User: The target is a lysozyme inhibitor from Acetobacteraceae.

Target sequence: MKKLPFLALALCLATPAFAQSTQTTADLVNTVKYRHAYQTMTELPDWVTKAAAVSAPAETLKQNGKTYLTGHLCKPHDCGDHQLDVVFSEDGKATWGLLSRRYGKTLYQLPLGEPNAETLAVLTASYHKNNPDDPAK

Starting minibinder sequence: QSSAQWFLENNDTIAEVFRRLFRKARANPGQRRWPMRAGDVTYDLYYDEARELYVLVARQRDADTGRVVVRARFLITVAPDED

Structure prediction before any mutation:
């Protein structure tokens, strides 16, 4: 609204389906509402389990008439090749993840928490929003 | 051991299995699934047309129950060879 819109104009060509919040992904993971579900999903290295990570702002995504709360984390000093996208259930009882590893020209992704097809599509959209130049989409 | 922990500890093995199965898929395009065994893990590769990616399913016998369980389902996207 003020002067900042001009500085971010080119970056705001990303999908209008995502809206940022004031909380980071790490903030959400450490709330009472989501902590248990997130920890149940993971038994992973500290950048995942403790969200000791480069942590993007949490976002909401509107898709198919539903609103999803999403997050994105990556491994410090190796963010291009080690990423985690997260969806948080509205009631806080579940989280779903997409753990991404890049190995050369091949992207290996592991769904966490058994997301259904719709949730997996949201996780995939979050990955691509954070990796717009990835040819292996 | 969780699927994610297994993936992180076995990444080089998963990449080698995929390379072999991808080659098998190209050699046998009439098949819908391409199987392989490595130790006590069986792998099946198939192509998911809707998502435009390969799915690699790893199955292993659970030592505690004796049942074969799905250890992990990997979604694997290969960048085009030419840009």

All structures and binding outcomes here are computed predictions, not measurements. Does the binder substitution A79V help or hurt?

Model: Neither, by prediction. In this binder loop, both alanine and valine form a backbone hydrogen bond with target Lys105 and rest against target Pro135 and Ala136. Valine loses the packing against Lys105 at no evident cost. The starting design remains the parent sequence.

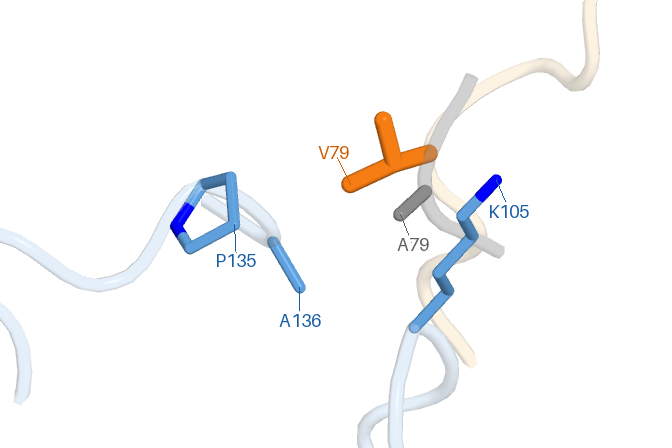
A79V, with the old side chain in gray, the new one in orange, and target Lys105, Pro135 and Ala136 in blue. In every panel, a dashed line is a polar contact in that particular model; the text follows the consensus of the predictions, so the two can differ.

User: Does A72V give better affinity than the parent sequence has?

Model: No, predicted affinity is about equal. Either residue, on the binder's fourth strand, only grazes target Leu110, so Ala72 stays.

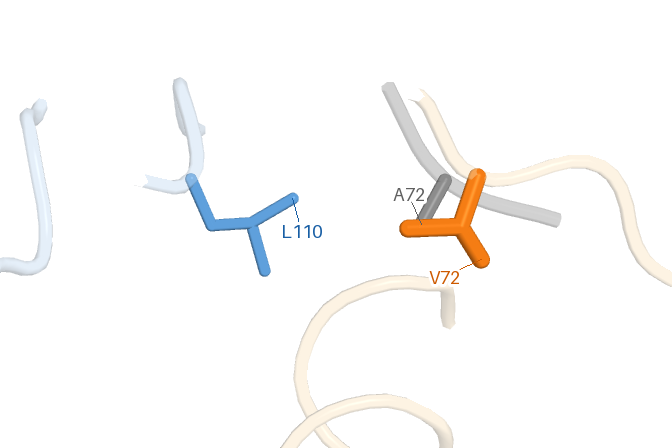
A72V beside target Leu110.

User: Does the N11M variant still hold onto the target as well as before?

Model: Yes, and it is predicted to hold far better. Asn11, in the binder's first helix, lies against target Arg101. Methionine keeps that contact and also reaches target Tyr103 and Tyr108. Its flexible, nonpolar side chain probably fits against these rings better than a short polar amide can. N11M joins the parent sequence.

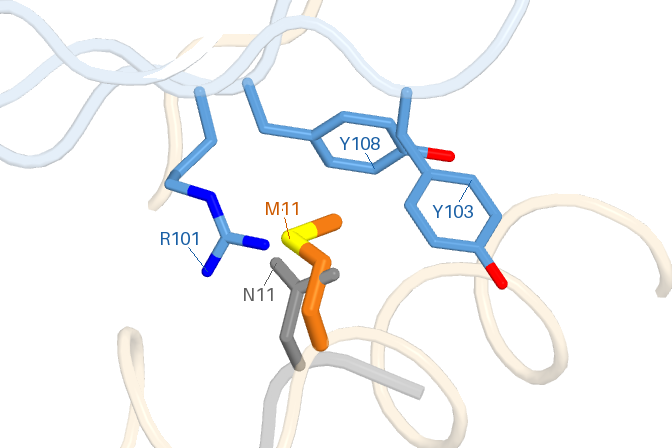
N11M with target Arg101, Tyr103 and Tyr108.

User: Is the interaction likely to be reinforced by F18V?

Model: No, it is predicted to be severely undermined. Phe18, in the binder's first helix, covers target Thr106 and Tyr108, while valine reaches only Tyr108. Binder Thr77 also loses contact with target Ala136, and binder Ala79 loses its backbone hydrogen bond to target Lys105. The large ring may therefore help seat the neighboring strand and loop. Phe18 stays.

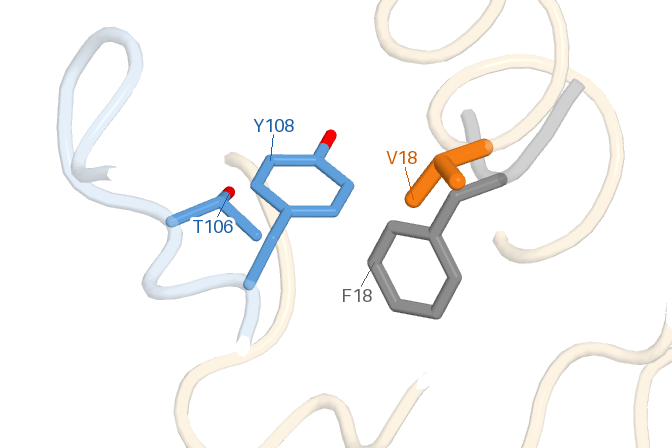
F18V with target Thr106 and Tyr108.

User: Can you tell me whether F7K improves or worsens binding?

Model: It worsens predicted binding. From the binder's first helix, Phe7 nestles among target Leu99, Arg101, Tyr108 and Leu110. Lysine gives these up and merely brushes target Leu44, probably because a charged group suits this largely nonpolar patch poorly. New contacts elsewhere, including salt bridges from binder Asp12 to target Arg101 and binder Asp81 to target Lys105, do not compensate. Phe7 is retained.

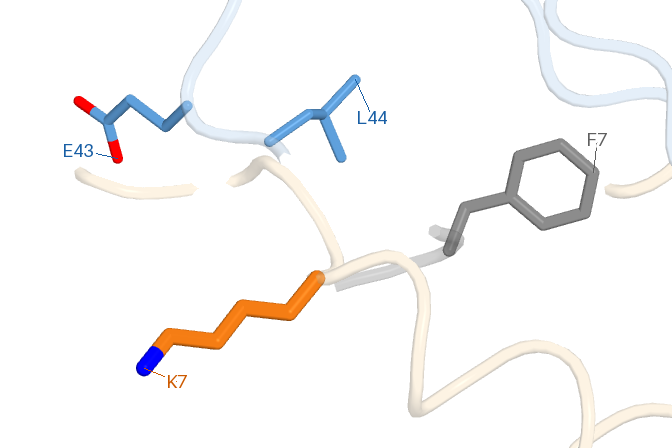
F7K near target Glu43 and Leu44, with the old binder laid onto the new pose.

User: I76V: keep or toss, binding-wise?

Model: Either, as predicted binding is essentially unaffected. Both side chains touch target Tyr108 from the binder's fourth strand, so isoleucine's extra carbon seems dispensable. The parent sequence keeps Ile76.

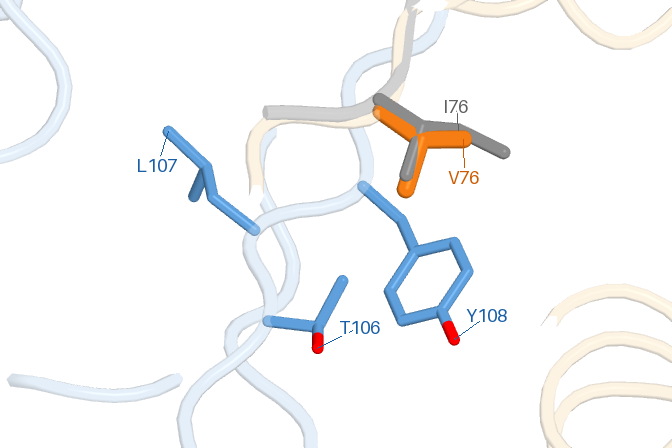
I76V with target Thr106, Leu107 and Tyr108.

User: Does F7H help or hurt?

Model: It hurts, according to the prediction. Histidine keeps the contact with target Leu110 but loses Leu99, Arg101 and Tyr108, and binder Met11 comes away from target Tyr103. Together with the lysine variant, this suggests that the site needs a large hydrophobic group, which a smaller, polar ring cannot supply. Phe7 stays.

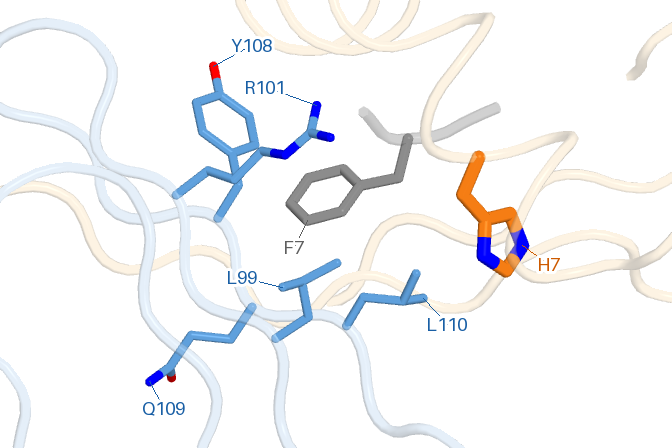
F7H among target Leu99, Arg101, Tyr108 and Leu110.

User: Does F74L give this binder better affinity than the parent sequence has?

Model: Yes, better predicted affinity. On the binder's fourth strand, phenylalanine and leucine both lean on target Leu110, so the contacts do not explain the gain. F74L is carried forward alongside N11M.

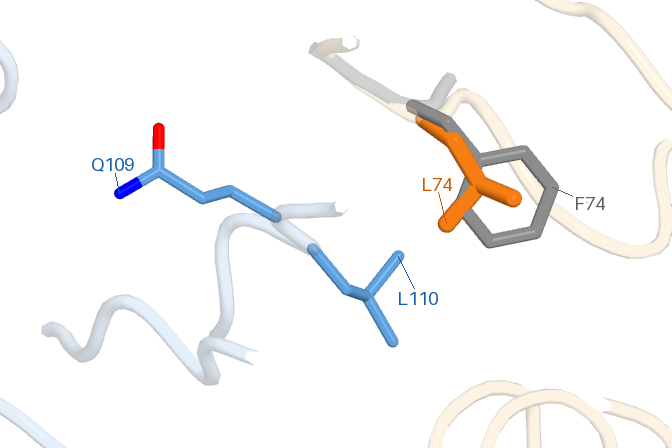
F74L beside target Gln109 and Leu110.

User: Does the L8E variant hold onto the target as well as its parent sequence?

Model: Yes, and even better in the model. Leu8, in the binder's first helix, sits against target Pro45, Leu99 and Arg101. Glutamate keeps Pro45 and gives up Leu99, while forming a hydrogen bond to target His82 and a salt bridge with Arg101. Its carboxylate plausibly satisfies polar partners that leucine cannot. Nearby, binder Gln5 meets target Glu43, and binder Ala4 leaves target Leu44. L8E enters the parent sequence.

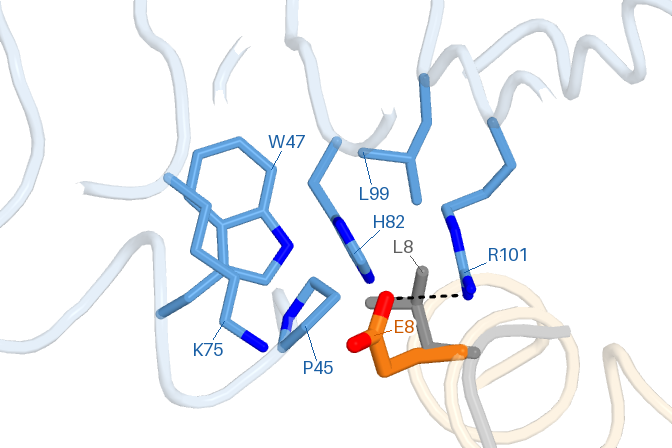
L8E with target Pro45, His82, Leu99 and Arg101.

User: Is A4W likely to reinforce the interaction?

Model: No, it is expected to weaken it greatly. Ala4, early in the binder's first helix, only skims the target. Tryptophan presses against target Leu44, Pro45 and Leu99, but binder Ser2 loses its hydrogen bond to the backbone of target Glu43. Binder Gln5 and Glu8 also lose their packing against target Glu43 and Pro45, respectively. The bulky ring may push this end of the helix out of place. Ala4 stays.

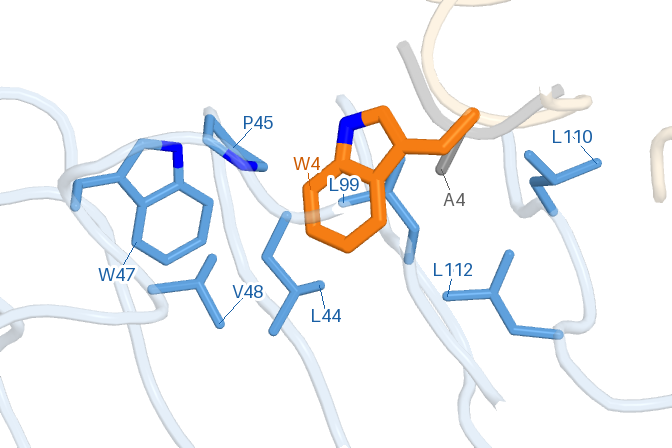
A4W with target Leu44, Pro45 and Leu99.

User: Can you tell me whether E49D improves or worsens binding?

Model: Neither; the prediction looks neutral. This binder loop position makes no lasting contact with the target as either glutamate or aspartate, and the parent sequence is unchanged.

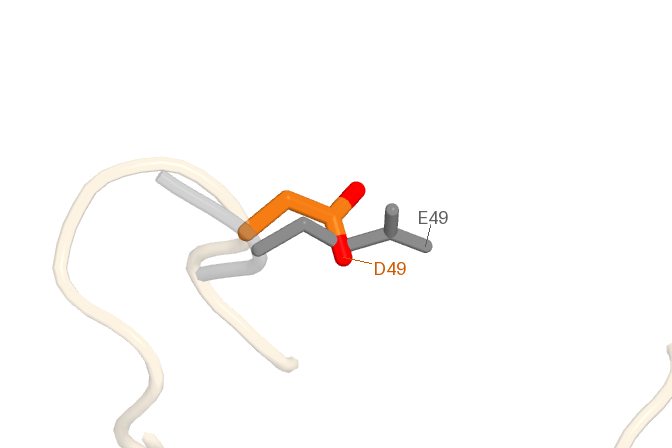
E49D, with no target residue close enough to be drawn.

User: For binding, is A4L one to keep or toss?

Model: Toss; predicted binding worsens sharply. Leucine lies against target Thr42, Leu44, Pro45, Leu99 and Leu110, where alanine makes at most glancing contact. Yet binder Ser2 and Gln5 stop packing against target Glu43, and binder Glu8 parts from target Pro45. As with tryptophan, the added bulk seems to make its own contacts at the expense of its neighbors'.

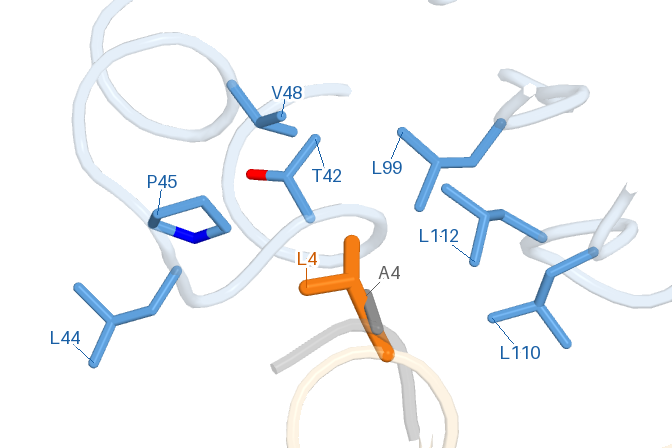
A4L among target Thr42, Leu44, Pro45, Leu99 and Leu110.

User: Does A15E help or hurt?

Model: Neither, in the model. Ala15, in the binder's first helix, touches target Tyr103, and glutamate extends to target Tyr108 as well. The cost of placing a charge beside these rings may offset the added contact. Ala15 remains.

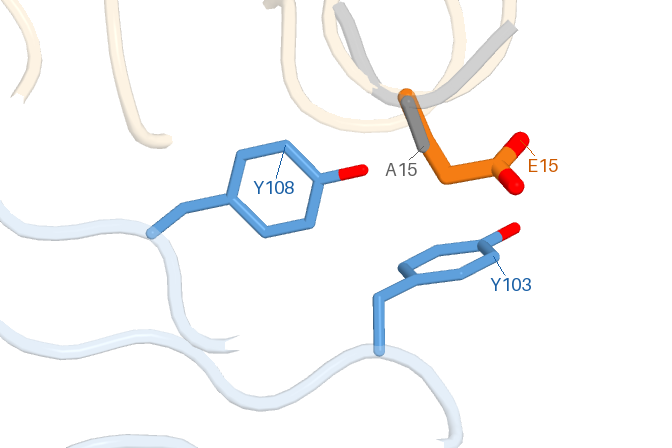
A15E with target Tyr103 and Tyr108.

User: Does I14A improve on the affinity of the parent sequence?

Model: No, computed affinity is poorer. Ile14 reaches target Tyr108 from the binder's first helix, whereas alanine makes no stable contact. Among other shifts, the salt bridge with target Arg101 passes from binder Glu8 to binder Asp12. Lost hydrophobic cover over Tyr108 is a likely cause of the decline, and Ile14 is kept.

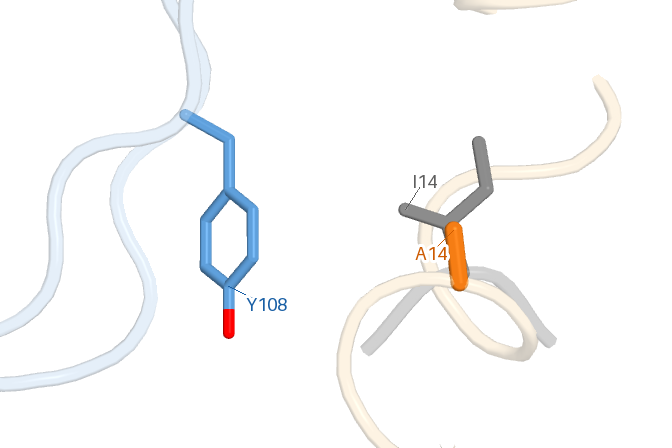
I14A beside target Tyr108.

User: Does the E82D variant still hold on as well as before?

Model: Yes, just as well, by prediction. Either acidic side chain in this binder loop makes only fleeting contact with target Lys105. The parent sequence keeps Glu82.

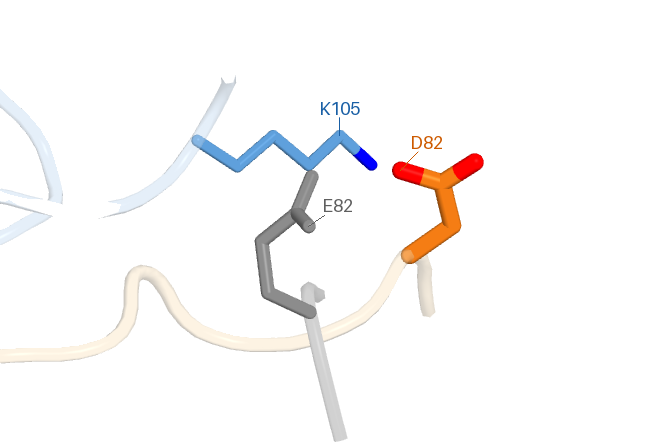
E82D near target Lys105, with the old binder laid onto the new pose.

User: Is the interaction likely to be reinforced by L75A?

Model: No, the modelled interaction is much weaker. Leu75, on the binder's fourth strand, forms a backbone hydrogen bond with target Gln109 and sets its side chain against target Pro111 and Leu120. Alanine keeps the hydrogen bond but loses the packing, suggesting that strand pairing needs this hydrophobic support. Binder Glu8 and Thr77 also lose touch with target Pro45 and Lys137, respectively, although binder Ala4 regains target Leu44. Leu75 stays.

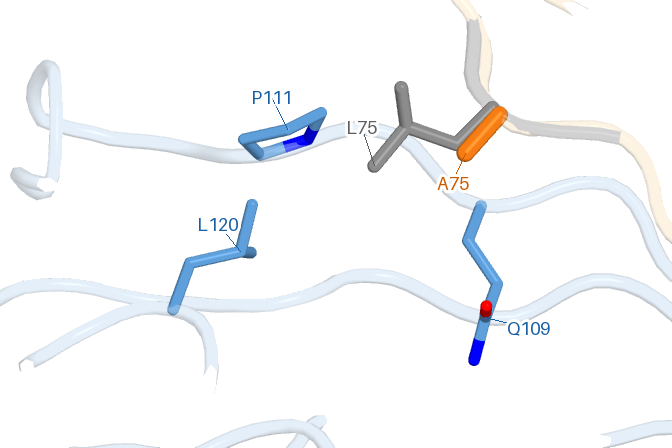
L75A with target Gln109, Pro111 and Leu120.

User: Which design ranks best overall?

Model: The variant combining N11M, F74L and L8E. It is predicted to bind far better than the start, with a confidently modelled interface.

Final sequence: QSSAQWFEENMDTIAEVFRRLFRKARANPGQRRWPMRAGDVTYDLYYDEARELYVLVARQRDADTGRVVVRARLLITVAPDED

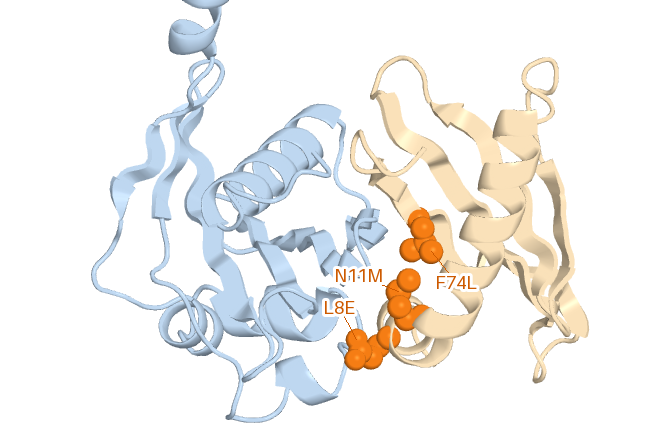
The whole final complex, with the target in pale blue, the binder in pale orange, and side chains that differ from the start as orange spheres.

User: What does this target want from a binder?

Model: The predictions favor a helix that covers the patch around target Tyr108, next to a strand that pairs with the backbone of target Leu107 and Gln109.

On the binder's helix, they favor substantial hydrophobic side chains: Phe7, Met11, Ile14 and Phe18 all converge on target Tyr108. Binder position 8 does better with glutamate, which can engage target His82 and Arg101, and position 4 does best kept small. On the binder's strand, Leu75 supplies nonpolar bulk against target Pro111 and Leu120, and leucine is preferred to phenylalanine at position 74.

The predictions argue against bulk at binder position 4, polar or charged residues at 7, and shorter side chains at 14, 18 or 75. The substitutions tried at 15, 49, 72, 76, 79 and 82 make little difference. Added contact alone is a poor guide, since a side chain that touches more of the target can still displace its neighbors.